Interviewer: What is the target?

Designer: It is a toxin from an unclassified Mesorhizobium, possibly a single domain of it. The site combines a patch of strands, the loops around them and a little helix.

Interviewer: The target sequence is MVLDKRAQDFVDEHSVPGNRFEDQWHGIEWLICRKPEKGLPRHPQEPSKFLLLVVTGYDLAGTKEVWVLYSYDDSDVVVHAVTFAPNKPETDE

The starting design, a 92-residue minibinder, is SLRREFRRRLERVEREYDEYVRDLERRARRGGEEGAEKAFMAAAIKRLGLPEELDRAIRVVDDPGKSDRKAEAWVRYVEEKLALIIEMFSMQ

Predicted starting complex, target first:
């Protein structure tokens, strides 16, 4: 797996001691590398390019929802962007 | 009033979302390889559920029983989600 500069900068910024993101990111890396076809494809005739993976966060685990834009081939995964989705407000507060 | 301002922000989000998706759909109708890509982008964006979340935000903002803090949180949420969609799907 190779991260483009923007994606690498995001991962570096949020992979700090006391932040649950580092463990979350390892799980995301594992998922993409094992099942890269699971993302939402952007291109119908090139379904391996610019896929969007939405990884749900868990409030109890202290993890935010993460959006990952990536491409893959037989050998590699290239991550173009990683970001947190905004936290959805509670409906009954 | 704050609620009127919140409503104006939500209407802006709705217009910007519709314009972005409609532009993708217009380009999709041009056909070819680019047209197929734009059609897929529009379909992928629609699966992210922003229109349903906008409808909910409008209901919260229009409900006098909801606090201003709650209403503003919904406005910020949909604004940030739209900005993220545009950023991620405009990337080359």
């Amino acid at each position: 797996m190779v991260l483009d500069k923007r994606a690498q900068d995001f991962v570096d910024e949020h992979s700090v001691p006391g932040n649950r993101f580092e463990d979350q990111w390892h799980g995301i890396e594992w998922l993409i590398c094992r099942k890269p076809e699971k993302g939402l494809p952007r291109h119908p005739q090139e379904p391996s390019k610019f896929l969007l993976l939405v990884v749900t966060g868990y409030d109890l685990a202290g993890t935010k929802e993460v959006w990952v834009l990536y491409s893959y081939d037989d050998s590699d995964v290239v991550v173009h962007a990683v970001t947190f989705a905004p936290n959805k407000p509670e409906t009954d507060e | 009033s704050l609620r009127r301002e919140f409503r104006r922000r939500l209407e802006r989000v709705e217009r910007e979302y519709d314009e972005y998706v409609r532009d993708l759909e217009r380009r999709a109708r041009r056909g070819g390889e680019e047209g197929a890509e734009k059609a897929f982008m529009a379909a992928a964006i629609k699966r992210l559920g922003l229109p349903e979340e906008l409808d909910r935000a409008i209901r919260v903002v229009d409900d006098p029983g909801k606090s201003d803090r709650k209403a503003e949180a919904w406005v910020r949420y949909v604004e940030e989600k739209l900005a993220l969609i545009i950023e991620m799907f405009s990337m080359q």

How do they meet?

Designer: The binder's second helix lies along the target loop from Leu40 to Pro44. Its fourth helix crosses the target's strands around Trp67, then follows the tail from Pro86 to Glu90. All structures and binding changes here are computed predictions, not observations.

Interviewer: What happens to affinity when Tyr77→His + Met88→Val is introduced into the binder?

Designer: Predicted affinity falls, so we keep the starting design. In its fourth helix, Tyr77 lies along the target's Pro86 to Pro89, and Met88 reaches the target's Trp67, Leu69, Ala81 and Thr83. Both replacements are smaller and may cover less surface, but the variant cannot be placed reliably, and neither substitution can be singled out.

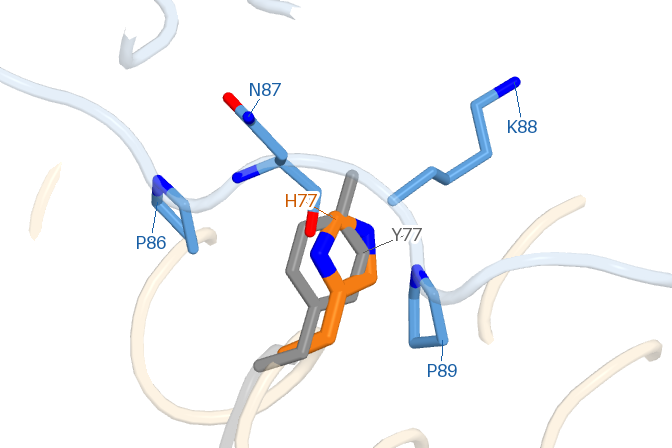
Tyr77→His near target Pro86 to Pro89, with the old side chain gray, the new one orange and target residues blue. Only one of the repeated predictions is pictured each time, with dashes for its possible hydrogen bonds; the text counts only contacts that most of the models share.

Interviewer: Does Leu84→Val cost us anything in binding?

Designer: No, it gains predicted binding and becomes the current lead. Leu84, in the fourth helix, touches the target's Trp67, Thr83 and Ala85; valine keeps Trp67 and Thr83. The binder shifts, bringing its Ala43 and Ala44 against target Pro41 while its Glu37 loses a salt bridge to target Arg42. The shorter side chain may let both helices settle better.

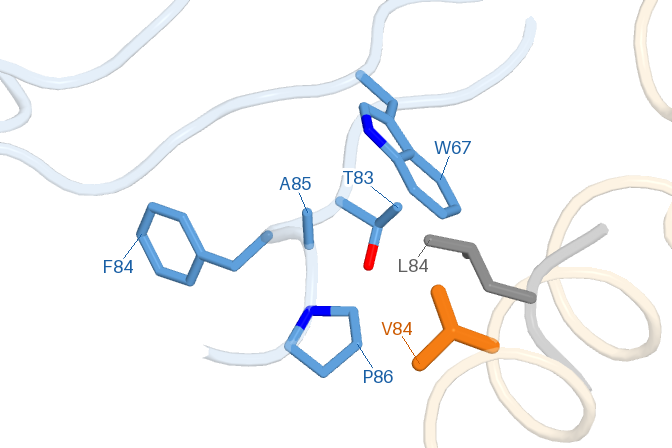
Leu84→Val beside target Trp67 and Thr83 to Pro86.

Interviewer: Would the Glu37→Trp + Tyr77→Asp variant bind less well than the current lead?

Designer: Yes, far less well by prediction, and it is dropped. Glu37, in the second helix, rests against target Phe50, while Tyr77 covers the tail. No dependable arrangement emerges for the variant. Trading an aromatic ring for a small charge beside prolines is plausibly costly, but the bulky tryptophan could also be responsible.

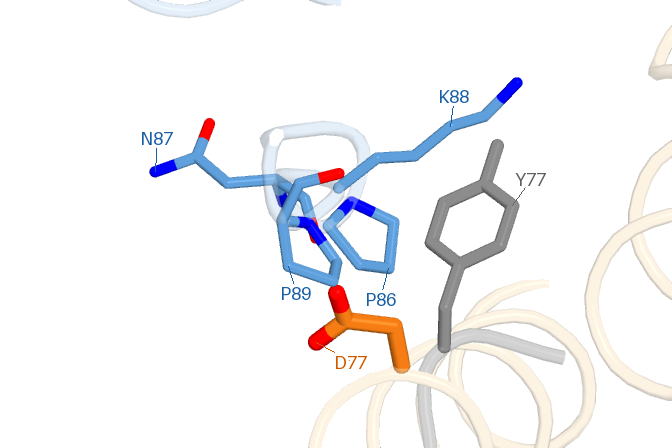
Tyr77→Asp with target Pro86, Asn87, Lys88 and Pro89.

Interviewer: Does Ala43→Trp confer improved recognition of the target?

Designer: No, modelled recognition worsens sharply, so alanine stays. From the second helix it touches target Pro41. Tryptophan reaches Arg42 as well, but the binder's neighbouring Ala44 loses contact with target Pro41 and Leu52. The large ring probably props the helix away.

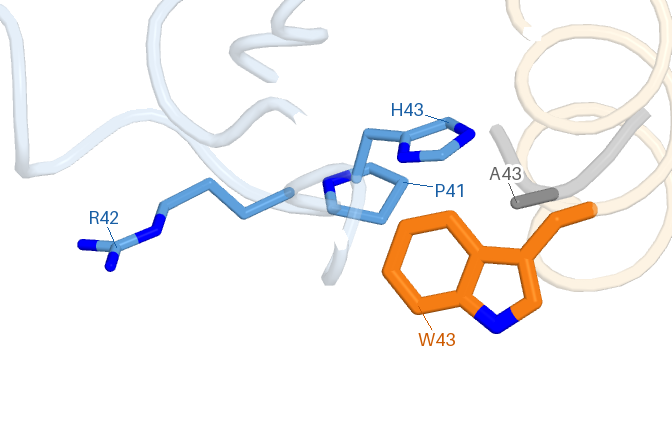
Ala43→Trp next to target Pro41, Arg42 and His43.

Interviewer: What happens to affinity with Ala73→Leu?

Designer: Predicted affinity holds steady, and the current lead stands. Either side chain at this fourth-helix position meets only target Pro89, so the extra bulk seems to fit without finding anything new.

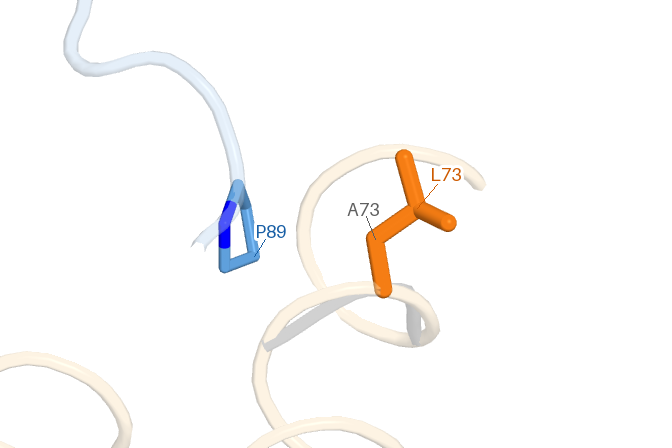
Ala73→Leu beside target Pro89.

Interviewer: Is there a cost to Ala39→Gly?

Designer: Yes, predicted binding is lost, and we keep alanine. Neither residue touches the target consistently, so contacts don't explain it. Glycine's flexibility may weaken the second helix.

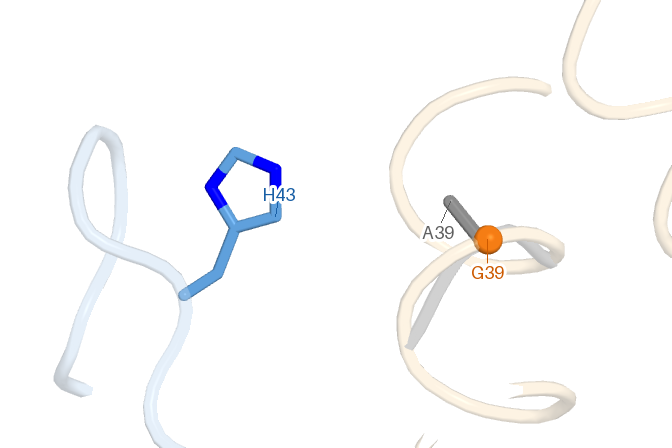
Ala39→Gly near target His43.

Interviewer: Would Phe40→Asn + Met91→Ile bind less well than the current lead?

Designer: No, it is expected to bind better, and both substitutions carry forward. Phe40, in the second helix, contacts the target's Pro41, His43, Phe50, Leu51 and Leu69. Asparagine keeps His43 and hydrogen bonds to the target backbone at Glu46 and Lys49. Near the binder's end, Met91 only grazes target Arg6, whereas isoleucine nestles against target Phe50, Leu69 and His80.

Isoleucine may take over the hydrophobic surface the ring vacates while the amide satisfies exposed backbone, but this round cannot divide the credit.

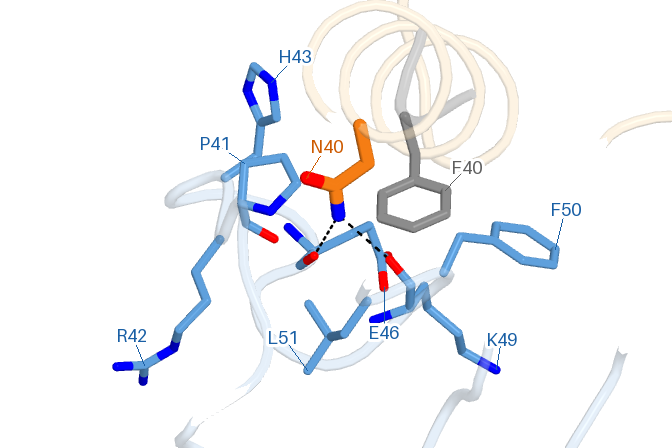
Phe40→Asn among target Pro41 to His43, Glu46 and Lys49 to Leu51.

Interviewer: Does Gly32→Gln improve recognition?

Designer: No, predicted recognition worsens, so glycine remains. It sits in the loop before the second helix and brushes target Gln45. Glutamine finds no stable partner, and binder Ala39 loses touch with target His43. Perhaps this turn needs a backbone shape that glycine adopts more easily.

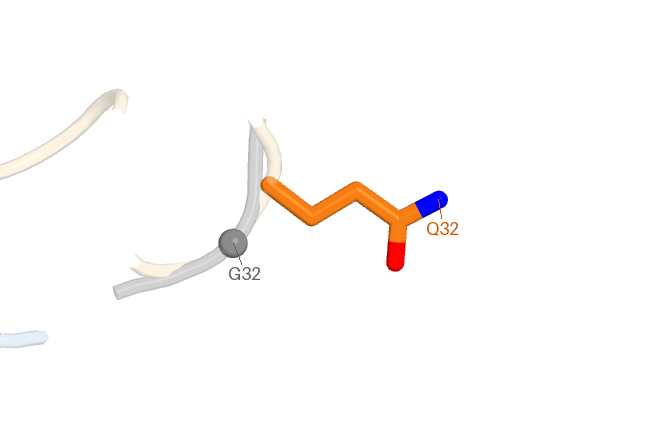
Gly32→Gln, with no target residue close enough to be drawn.

Interviewer: How does affinity respond to Ala44→Asn?

Designer: Computed affinity rises, making this the current lead. Ala44, in the second helix, contacts target Pro41 and Leu52. Asparagine leans on target Leu40 and hydrogen bonds to the backbone of Pro41. Binder Asn40 now bonds to that backbone too, and binder Glu37 moves from target Phe50 to Arg42 and His43. Short amides seem well suited to gripping this loop's main chain.

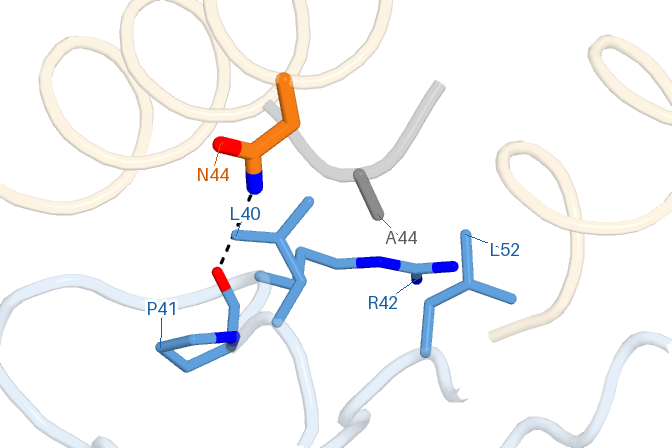
Ala44→Asn with target Leu40, Pro41, Arg42 and Leu52.

Interviewer: Does Glu53→Asp cost us any binding?

Designer: Yes, a great deal in the model, and it is set aside. Glu53, in the third helix, hardly reaches target Lys88, while aspartate forms a salt bridge with it. But the binder shifts: its Glu37 leaves target Arg42 and His43, and its Asn40 loses the bond to Pro41. New salt bridges, including ones to target Lys49, apparently cannot make up for that.

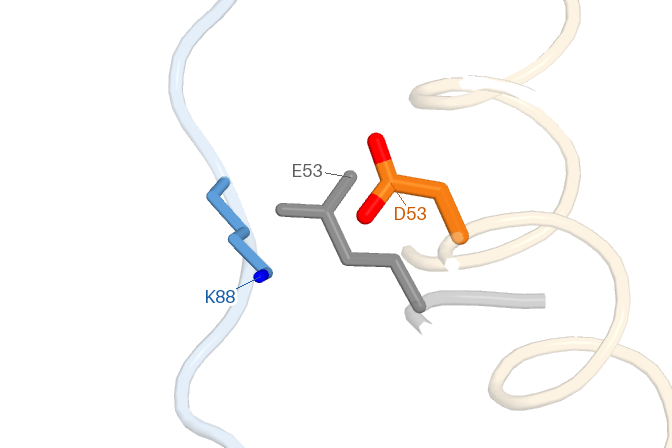
Glu53→Asp beside target Lys88.

Interviewer: Would Val84→Ala bind less well than the current lead?

Designer: Yes, less well in the prediction, so valine stays. In the current lead it touches target Trp67 and Ala85; alanine retains only Trp67, although binder Lys81 gains contact with Trp67 and Pro86. Since leucine also does worse than valine, this position appears to favor an intermediate size.

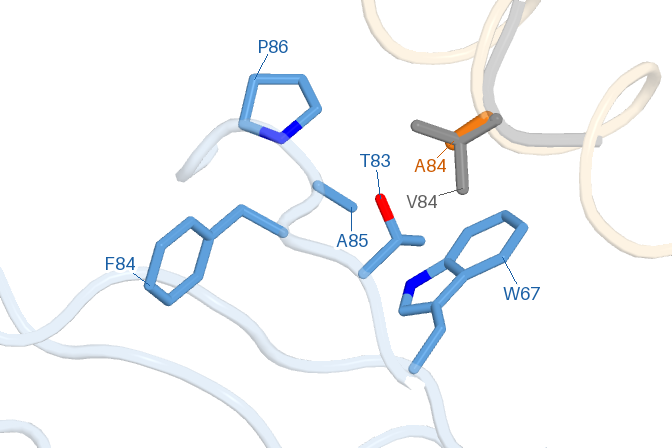
Val84→Ala beside target Trp67 and Thr83 to Pro86.

Interviewer: Does Met88→Leu confer improved recognition?

Designer: No, predicted recognition is far worse, and methionine is kept. It spans the target's Trp67, Val68, Leu69, Ala81 and Thr83. Leucine keeps the main-chain hydrogen bond to target Arg42, but of that strand surface it reaches only Trp67. A long, flexible chain probably fits where a branched one cannot.

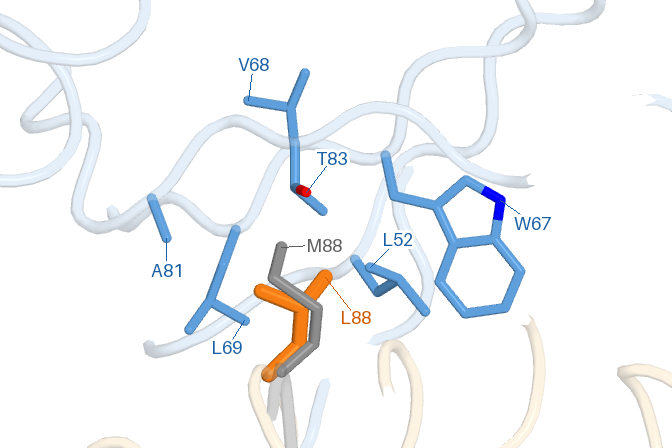
Met88→Leu among target Leu52, Trp67 to Leu69, Ala81 and Thr83.

Interviewer: What happens to affinity with Glu37→Ala + Val84→Ile?

Designer: Predicted affinity falls, so neither is adopted. Alanine keeps target His43 but gives up Arg42, and isoleucine meets the same Trp67 and Ala85 as valine. Farther off, binder Glu53 gains a salt bridge to target Lys88, while binder Lys66 loses one to target Asp92. Lost loop contact or crowding at position 84 could each contribute.

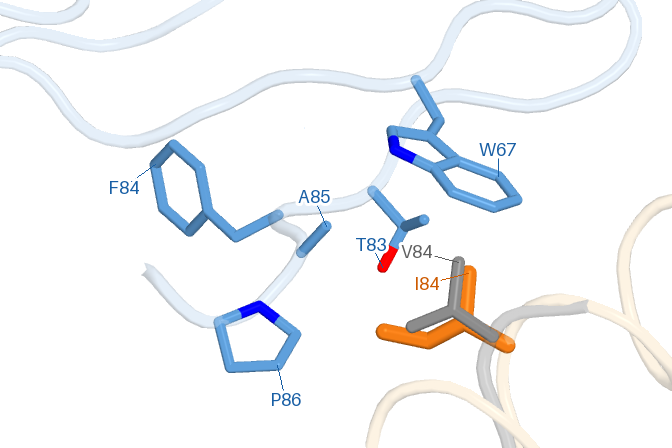
Val84→Ile beside target Trp67 and Thr83 to Pro86.

Interviewer: Do we give up anything with Ile85→Gln?

Designer: Yes, modelled binding is lost, and isoleucine stays. Both residues reach target Trp67 from the fourth helix, and the variant adds a salt bridge from binder Lys81 to target Glu65. A polar amide is likely a poorer partner for the tryptophan ring than a hydrocarbon.

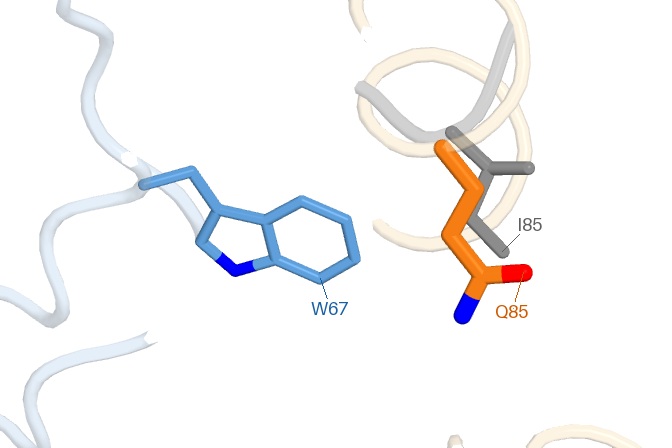
Ile85→Gln against target Trp67.

Interviewer: Would Asn44→Ser + Glu80→Trp bind less well than the current lead?

Designer: Yes, far less well as computed, so the pair is dropped. Serine preserves asparagine's contact with target Leu40 and its bond to Pro41. In the fourth helix, Glu80 touches target Pro86; tryptophan adds target Phe84 and Ala85, with a hydrogen bond to the Phe84 backbone. Yet binder Glu37 loses target Arg42, and binder Lys70 loses its bond to the backbone of target Glu90. Those losses may matter, though neither substitution is isolated.

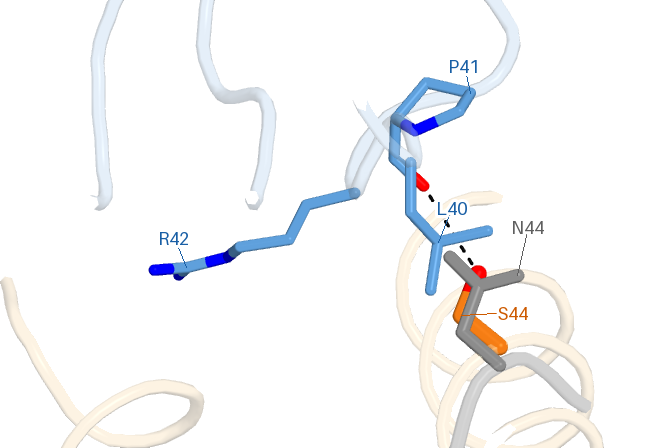
Asn44→Ser with target Leu40, Pro41 and Arg42.

Interviewer: Does Lys66→Arg improve recognition?

Designer: No, predicted recognition worsens greatly, and lysine remains. From the loop before the fourth helix, both form a salt bridge with target Asp92. However, the binder shifts, separating its Glu37 from target Arg42 and His43 and breaking its Asn40 bond to Pro41. That resembles the Glu53→Asp round, although the local contact doesn't explain the movement.

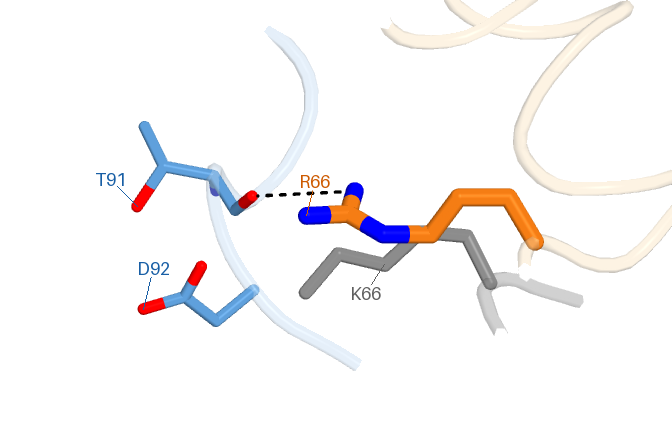
Lys66→Arg near target Thr91 and Asp92.

Interviewer: And what happens to affinity with Lys66→Leu?

Designer: It holds steady in the model, leaving the current lead in place. Leucine gives up the salt bridge to target Asp92 and rests against target Glu93, while binder Lys70 loses its bond to target Glu90. The salt bridge therefore looks dispensable, and arginine's penalty more likely reflects the shift.

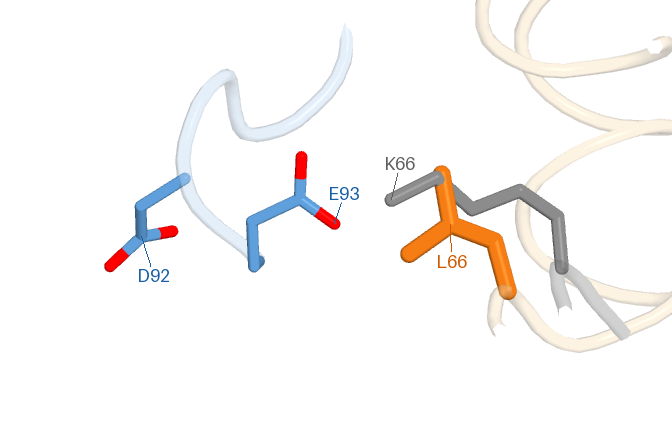
Lys66→Leu near target Asp92 and Glu93.

Interviewer: Does Ala36→Leu cost us anything?

Designer: No cost; predicted binding holds, and we stay with alanine. From the second helix it skims target Pro44, and leucine only skims Pro44 and Gln45. Binder Met88 loses contact with target Val68 without evident penalty. Position 36 seems too peripheral for the added bulk to help.

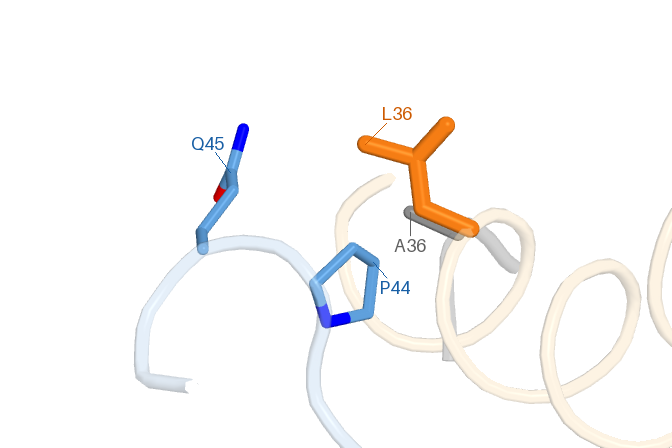
Ala36→Leu near target Pro44 and Gln45.

Interviewer: Which design comes out best overall?

Designer: The one carrying Phe40→Asn + Ala44→Asn + Leu84→Val + Met91→Ile. It is predicted to bind far better than the start, with a confidently modelled interface.

Its sequence is SLRREFRRRLERVEREYDEYVRDLERRARRGGEEGAEKANMAANIKRLGLPEELDRAIRVVDDPGKSDRKAEAWVRYVEEKLAVIIEMFSIQ

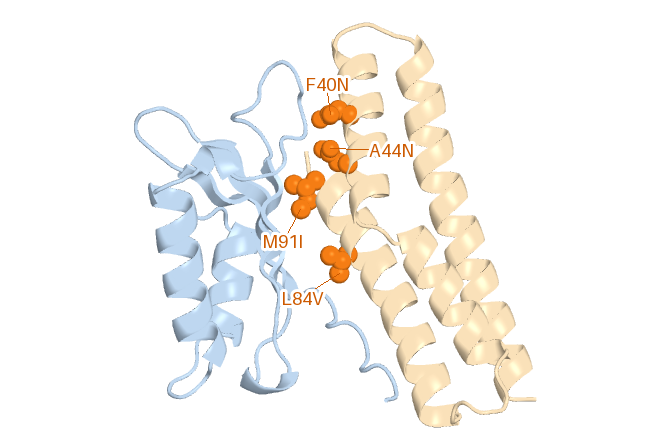
The final complex, with the target pale blue, the binder pale orange and side chains that differ from the start as orange spheres.

Interviewer: So what does this target want from a binder?

Designer: The predictions favor hydrophobic side chains of the right shape over the target's strands around Trp67 and Leu69: flexible methionine at binder position 88, compact valine at 84 and nonpolar isoleucine at 85. Isoleucine at 91 adjoins them, though its benefit is seen only together with Asn40.

Along the target loop, they favor asparagines at binder positions 40 and 44 bonding to the backbone around Pro41 and Arg42, with binder Glu37 against Arg42 and His43. Binder Trp74 and Tyr77 cover the proline-containing tail, and both variants that replace Tyr77 fare worse, though each has a second substitution.

They disfavor tryptophan at binder position 43, glycine at 39 and glutamine in place of Gly32, while leucine at 36, 66 or 73 brings no clear gain. Even conservative substitutions are best avoided when they pull the second helix out of its seat on the target loop, whatever salt bridges they add.